The surface that this nanobody covered was mostly helical, with short loops alongside, and it offered arginines, hydrophobic side chains and exposed backbone. It belonged to a nucleotide pyrophosphohydrolase from Candidatus Thermoplasmatota. All structures and binding effects described here were computed, and none was measured.

Target sequence: MRISEAQRLIREMYFQRDRARGLLGTYLWFIEEVGELAEAMREGEGMEEEFADVLAWLLSLANLVGVDVEGAFLSKYYDKAPGRS

Starting nanobody: DVQLVESGGGLVQPGGSLRLSCAYSGSIDNILFMDWYRQAPGKERELVAGINVWKYATADSTNYADSVKGRFTISRDSAKNTVYLQMNSLKPEDTAVYYCNAIDDNLLGRYNYWGQGTQVTVSS

Here is the predicted structure of the unmutated complex.
Amino acid sequence: MRISEAQRLIREMYFQRDRARGLLGTYLWFIEEVGELAEAMREGEGMEEEFADVLAWLLSLANLVGVDVEGAFLSKYYDKAPGRS
Amino acid sequence: DVQLVESGGGLVQPGGSLRLSCAYSGSIDNILFMDWYRQAPGKERELVAGINVWKYATADSTNYADSVKGRFTISRDSAKNTVYLQMNSLKPEDTAVYYCNAIDDNLLGRYNYWGQGTQVTVSS
């Protein structure tokens, strides 16, 4: 699955809810999930689910502000890598 | 402050089309979304369509109420700071006052600015 496809899936599932919650509320949930990932890493249990959840919230934020995450990543890291510009 | 000026409302027969416009001006740099809402007599105001207008957005992002999907299209012209609602296949149930709404949504909170509204009447 490409990042753009995952972002579209998250949009289909959550965009209406995220719009209603607003940018601040969605950002706070993202930060809370980052904390859940940190706890999972400390305990050595549940990390796979928390990585998935952190990614999903990041994609929700990107959907709210109108950013194509895959395109942004390629632009920043692939095109600017040494020997590629 | 943000100022909103709606236009394009009127009387139309069932099956007809109208195009609403909303020009926005003032302190608009932090406006994230522009929405159209409508309110029919005796009913609560409801979201019709929304579009991301943030100046740094790299992709258009639109959403629609189920009752208007496939019939209404929201769009924008960033050069004119104007949002449009193209309304096709109009039904008597679409009769309402349509309001433009600008949403300043950021990490400090959310503020809404409203236009005066424009009447759309679908009647034979």

Numbering ran sequentially along each chain, without an antibody numbering scheme. Every mutation was made in the binder, and each variant was built on and compared with the running best, initially the starting nanobody.

The first variant was p.Thr58Glu + p.Arg110Met. Thr58 in CDR2 had shared a backbone-to-backbone hydrogen bond with target Gly66, and Arg110 in CDR3 had bonded to the backbone of target Arg19 and Ala20. Once both mutations were made, the predicted interaction was undermined. No reliable pose emerged, so new contacts could not be read, but methionine lacks arginine's hydrogen-bond donors, a plausible cost.

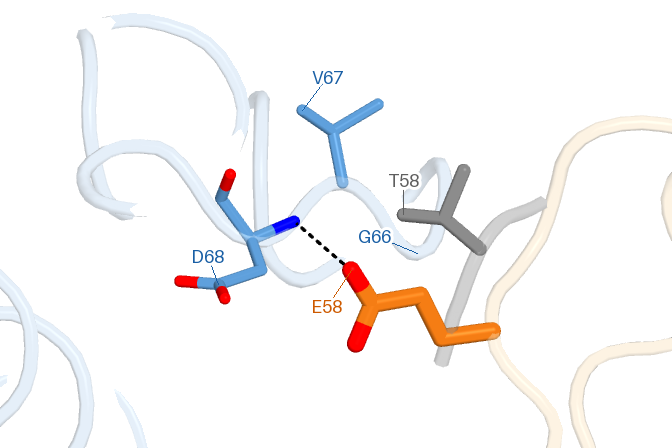
The p.Thr58Glu site is shown beside target Gly66, Val67 and Asp68, with the old side chain gray, the new one orange and target residues blue. Only one of the repeated predictions is pictured each time, with dashes for its possible hydrogen bonds; a bond that most other predictions lack is treated as absent in the text.

In p.Phe33Ile + p.Leu108Ile, CDR1's Phe33 had rested against target Phe15, Arg19 and Leu64, while CDR3's Leu108 had only grazed target Leu24. As a variant of the running best, this was a weaker predicted binder. Its placement was uncertain; perhaps isoleucine could not cover the patch as a flat ring had.

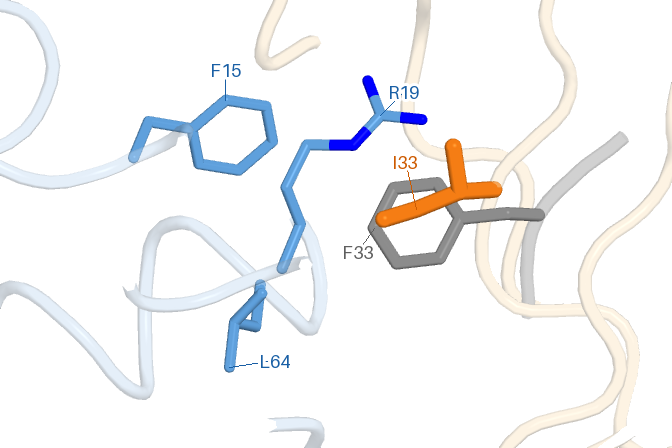
The p.Phe33Ile site is shown with target Phe15, Arg19 and Leu64.

The variant p.Asp35Asn + p.Asp105Gly replaced two acids. Asp35 in CDR1 had formed a salt bridge with target Arg19; Asp105 in CDR3 had lain against target Gly22 and Leu23, bonding to the latter's backbone. Against the target, this form was predicted to perform worse than the running best. It found no dependable pose, and losing either the charge pair or the Asp105 side chain could have been responsible.

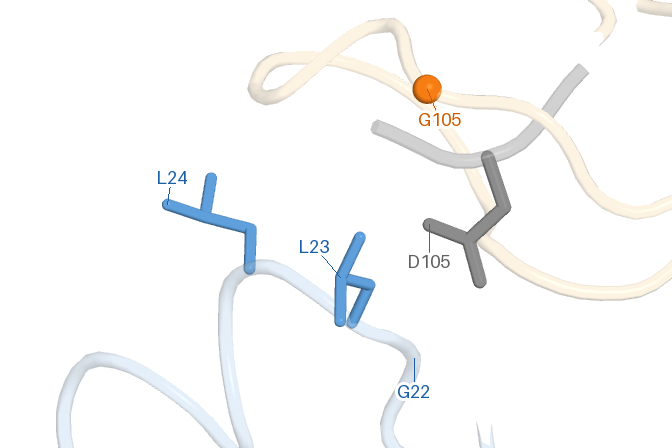
The p.Asp105Gly site is shown with target Gly22, Leu23 and Leu24.

In p.Phe33Asp + p.Ala57Ile, the ring over target Phe15, Arg19 and Leu64 was exchanged along with a CDR2 alanine lying against target Gly66. With these mutations, the binder was expected to grip worse. The model could not place it firmly. Aspartate probably suited the largely hydrophobic patch poorly, and isoleucine may have crowded the glycine.

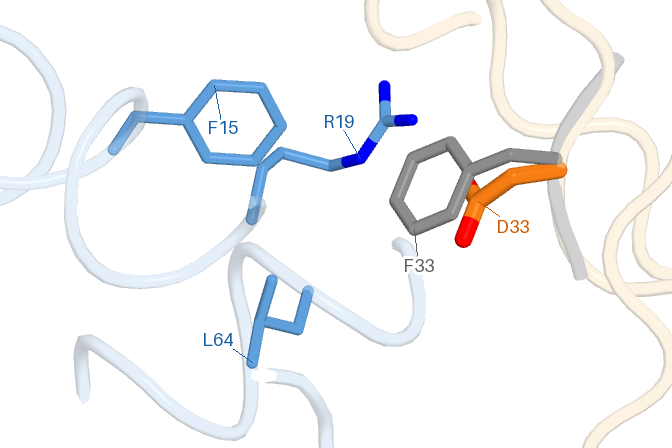
The p.Phe33Asp site is shown with target Phe15, Arg19 and Leu64, the variant laid onto the earlier design's pose.

The pair p.Thr58Ile + p.Leu108Gly altered a backbone partner of target Gly66 and the leucine brushing target Leu24. Once it was introduced, the modelled interaction weakened. No trustworthy pose resulted. The old contacts explained little, since isoleucine keeps the same backbone groups, though glycine may have loosened CDR3.

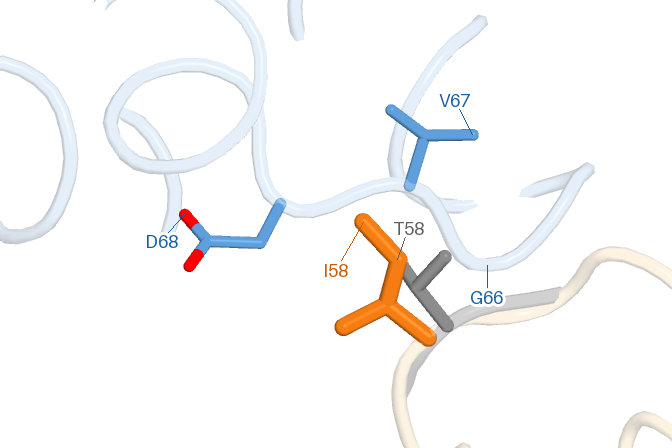
The p.Thr58Ile site is shown with target Gly66, Val67 and Asp68, the variant laid onto the earlier design's pose.

In p.Thr58Asn + p.Ala59Tyr, both original CDR2 residues had bonded through their backbones to target Gly66. This variant was predicted to be about as effective a binder as the running best. Both bonds survived, and Asn58 added one to the backbone of target Asp68. Tyr59 lay along target Gly66, Val67 and Asp68 and bonded to target Arg11, while binder Ser61 gained contact with target Phe15 and a bond to the backbone of target Asn63. Extra contacts thus brought no clear gain, and the pair was not kept.

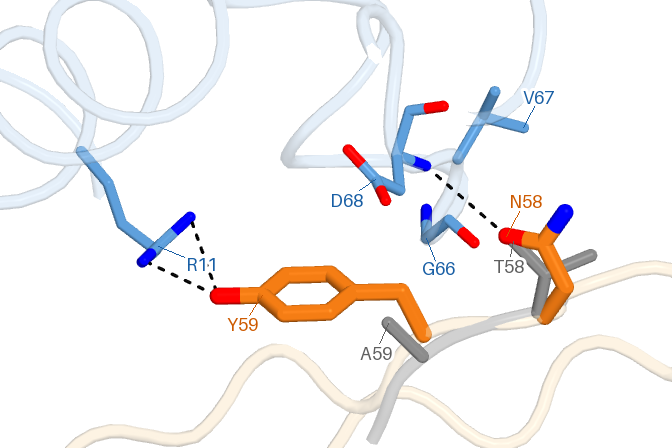
The p.Ala59Tyr + p.Thr58Asn sites are shown with target Arg11, Gly66, Val67 and Asp68.

The variant p.Thr58Ile + p.Asp105Asn changed the threonine paired with target Gly66 and the aspartate against target Gly22 and Leu23. This form performed worse than the running best in the prediction. Its pose was unresolved. Asparagine preserves aspartate's shape, so the charge may have mattered, but Ile58 had already appeared in another weaker variant.

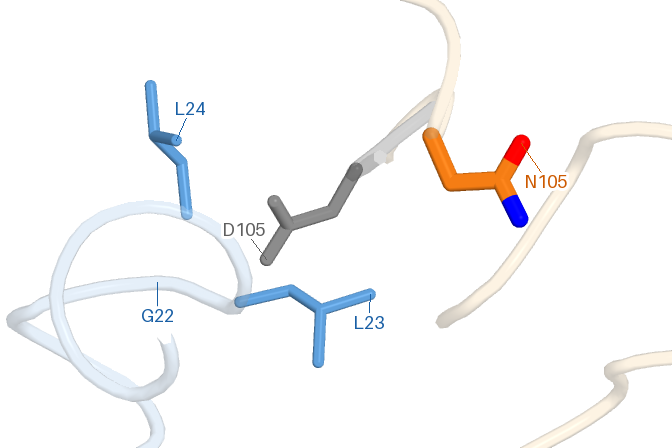
The p.Asp105Asn site is shown with target Gly22, Leu23 and Leu24, the variant laid onto the earlier design's pose.

In p.Ala57Leu + p.Arg110Trp, the alanine had touched target Gly66, and the arginine had bonded to the backbone of target Arg19 and Ala20. With this pair, the computed grip was poorer. No convincing arrangement appeared. Leucine may have been too large, or rigid tryptophan unable to reach the backbone as arginine had.

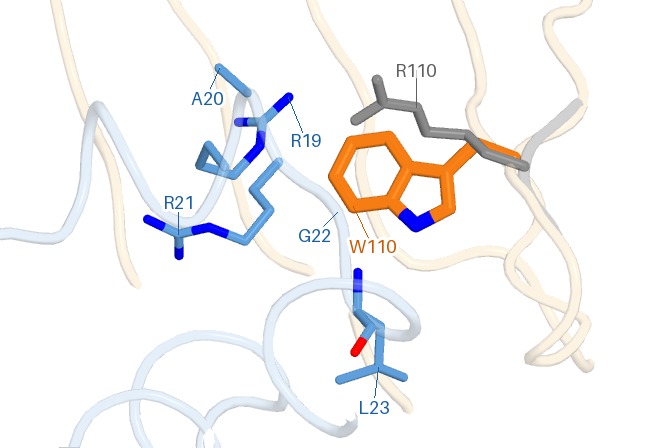
The p.Arg110Trp site is shown with target Arg19, Ala20, Arg21, Gly22 and Leu23, the variant laid onto the earlier design's pose.

Both mutations of p.Gly50Ser + p.Trp54Val lay in CDR2, where Gly50 had made no lasting target contact and Trp54 had leaned on target Val65. Once they were made, the predicted interaction suffered. The binder could not be positioned with confidence. Valine offers much less hydrophobic surface than tryptophan, although serine might also have disturbed the loop.

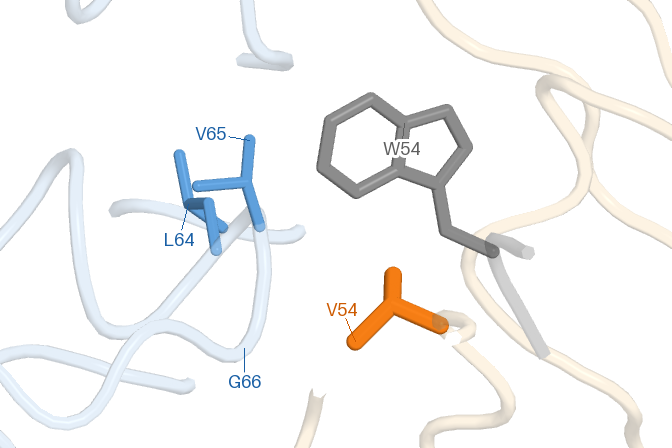
The p.Trp54Val site is shown with target Leu64, Val65 and Gly66.

In p.Ala59Val + p.Ile103Asp, Ala59 had paired with the backbone of target Gly66, and CDR3's Ile103 had scarcely reached target Arg19. This variant was a far stronger predicted binder and became the running best. Val59 kept the backbone bond and nestled against target Gly66 and Val67, while Asp103 formed a salt bridge with Arg19. Binder Phe33 lost contact with target Leu64. Closer packing and charge pairing both plausibly helped, but their shares could not be separated.

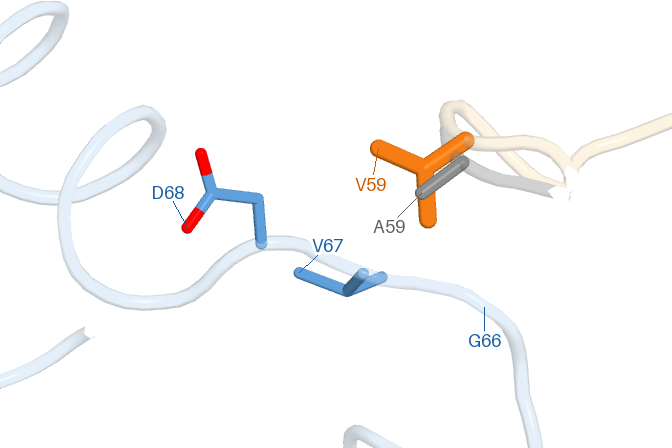
The p.Ala59Val site is shown with target Gly66, Val67 and Asp68.

The variant p.Phe33Tyr + p.Asn52Asp changed the ring on target Phe15 and Arg19 and a CDR2 asparagine that had initially bonded to the backbone of target Leu64. Against the target, this form was predicted to perform far worse than the running best. It had no credible pose. Aspartate cannot donate a hydrogen bond to a backbone carbonyl as asparagine can, a possible cause, though the tyrosine could not yet be excluded.

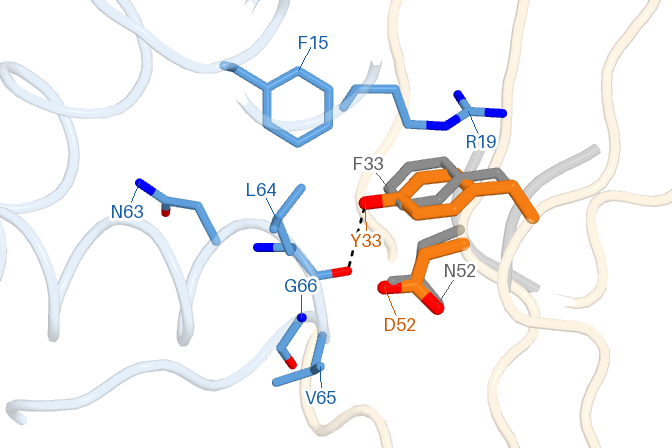
The p.Phe33Tyr + p.Asn52Asp sites are shown with target Phe15, Arg19, Asn63, Leu64, Val65 and Gly66.

In p.Phe33Tyr + p.Asn106Thr, the same ring on target Phe15 and Arg19 was changed with a CDR3 residue that skimmed target Leu23 and Leu24. With these mutations, the binder was predicted to grip better, and it became the running best. Tyr33 retained the ring contacts, regained target Leu64 and bonded to the backbone of target Asn63 and Leu64. Thr106 stayed peripheral, and binder Ala57 lost contact with target Gly66. The new hydroxyl was the likelier, though unisolated, source of the gain, which pointed to Asp52 as the previous variant's problem.

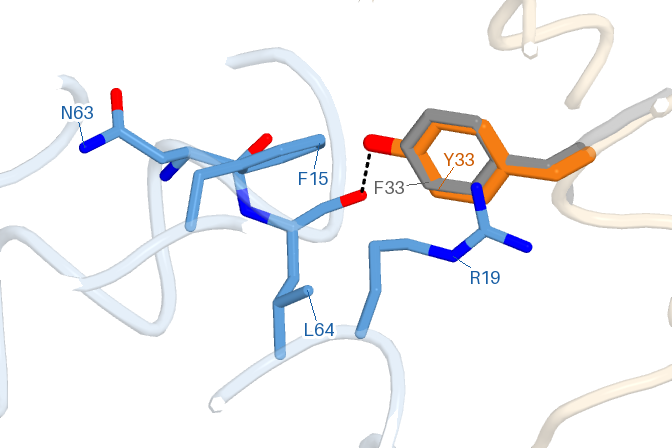
The p.Phe33Tyr site is shown with target Phe15, Arg19, Asn63 and Leu64.

The pair p.Asp105Ala + p.Leu107Tyr lay in CDR3. Asp105 had touched target Gly22 and bonded to the Leu23 backbone, while Leu107 had sat against target Leu23, Leu24 and Tyr27. Once both were replaced, the predicted interaction was severely undermined. No pose was well supported. Alanine cannot make a side-chain hydrogen bond, and tyrosine may have overfilled the leucine's place.

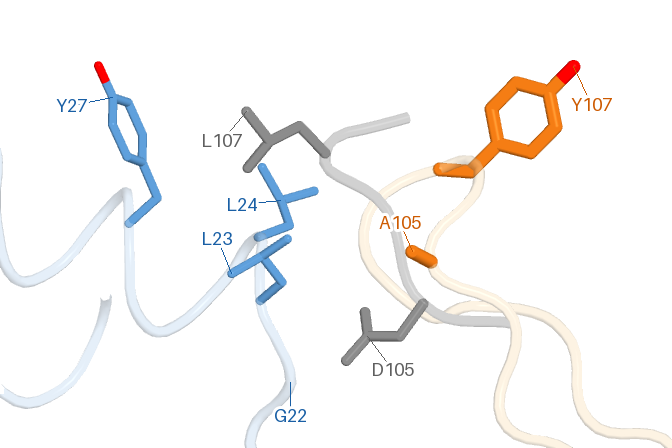
The p.Asp105Ala + p.Leu107Tyr sites are shown with target Gly22, Leu23, Leu24 and Tyr27, the variant laid onto the earlier design's pose.

In p.Asn30Ser + p.Asp104Ala, neither Asn30 in CDR1 nor Asp104 in CDR3 had touched the target consistently. This variant was a stronger predicted binder and became the running best. The new residues made no stable contact either, so contacts did not explain the gain; an effect on loop shape was conceivable.

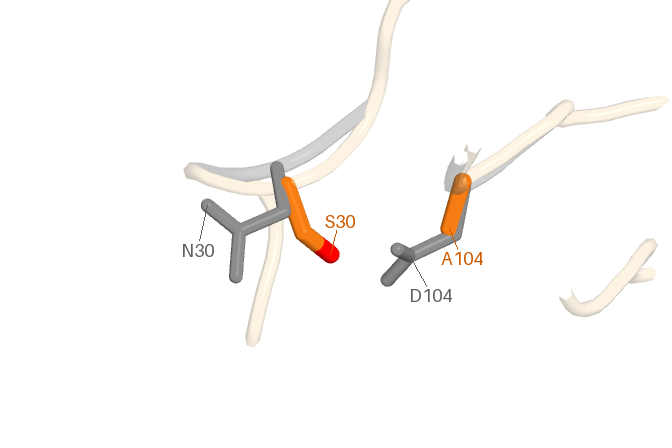
The p.Asn30Ser + p.Asp104Ala sites are shown, with no target residue close enough to be drawn.

In p.Asn52Asp + p.Thr106Ile, Asn52 had by then been bonding to the backbone of target Val65, and Thr106 had only brushed target Leu23 and Leu24. This form was expected to perform far worse than the running best. Its placement was unreliable. A second large loss with Asp52, beside a different partner mutation, supported the inference that this position needed a neutral donor.

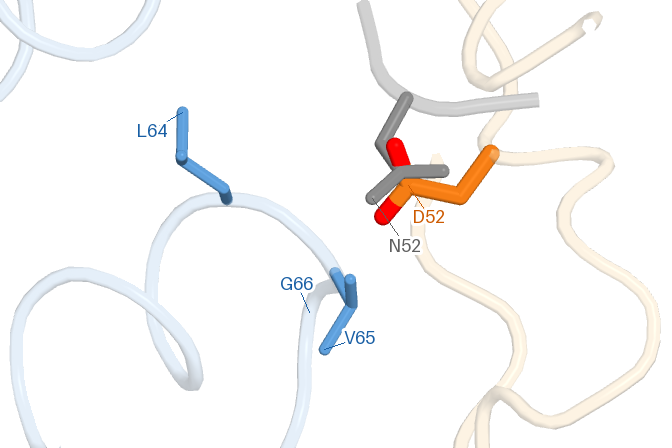
The p.Asn52Asp site is shown with target Leu64, Val65 and Gly66.

The variant p.Leu107Trp + p.Arg110Leu replaced the leucine against target Leu23, Leu24 and Tyr27 and the arginine bonded to the backbone of target Arg19 and Ala20, close to Arg19's like charge. With these mutations, the modelled grip was far worse. No firm pose was found. Any relief of repulsion was apparently outweighed by lost hydrogen bonds, tryptophan's bulk, or both.

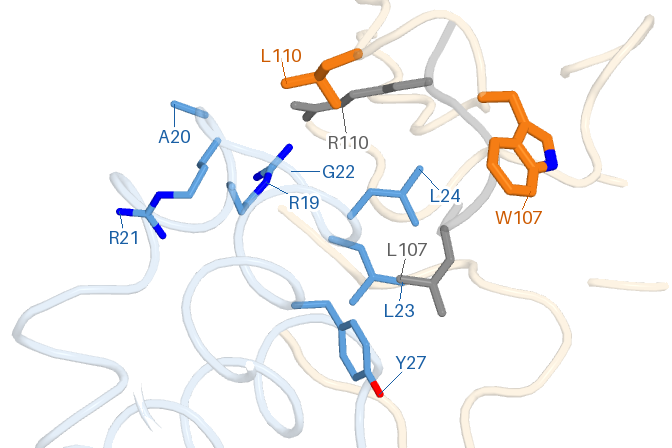
The p.Arg110Leu + p.Leu107Trp sites are shown with target Arg19, Ala20, Arg21, Gly22, Leu23, Leu24 and Tyr27.

The best design overall carried p.Asn30Ser + p.Phe33Tyr + p.Ala59Val + p.Ile103Asp + p.Asp104Ala + p.Asn106Thr. It was predicted to bind far better than the starting nanobody, with a confidently modelled interface in which binder Ala57 again touched target Gly66.

Final sequence: DVQLVESGGGLVQPGGSLRLSCAYSGSIDSILYMDWYRQAPGKERELVAGINVWKYATVDSTNYADSVKGRFTISRDSAKNTVYLQMNSLKPEDTAVYYCNADADTLLGRYNYWGQGTQVTVSS

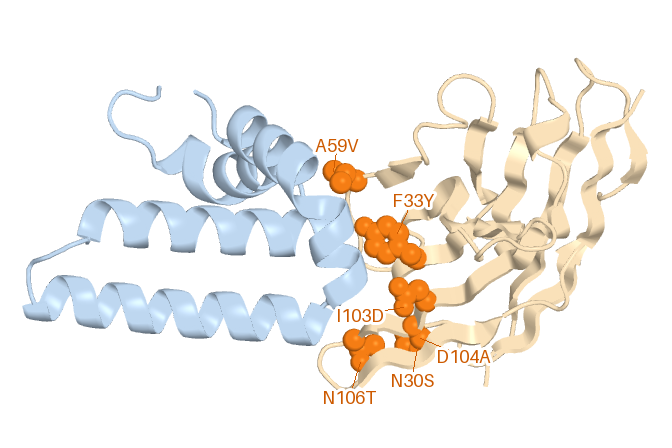
The whole final complex is shown, the target pale blue and the binder pale orange, with side chains that differ from the start as orange spheres.

The predictions favored acids at binder positions 35 and 103 around target Arg19, and tyrosine at 33, covering target Phe15 and Leu64 while bonding to nearby backbone. Along target Val65 to Asp68, they favored a neutral donor at 52, tryptophan at 54, a small residue at 57, and backbone pairing through Thr58 and Val59. The binder's framework added Ser61 and Thr62 at target Arg11, and its own Asn63 at target Phe15. In CDR3, Asp105 and Arg110 bonded to target backbone, and Leu107 fitted against target Leu23, Leu24 and Tyr27.

Because mutations came in pairs, these preferences remained inferences. The predictions argued most clearly against aspartate at binder position 52, and also against losing the ring at 33, enlarging 57, placing isoleucine at 58 or an aromatic residue at 107, and replacing Asp105 or Arg110.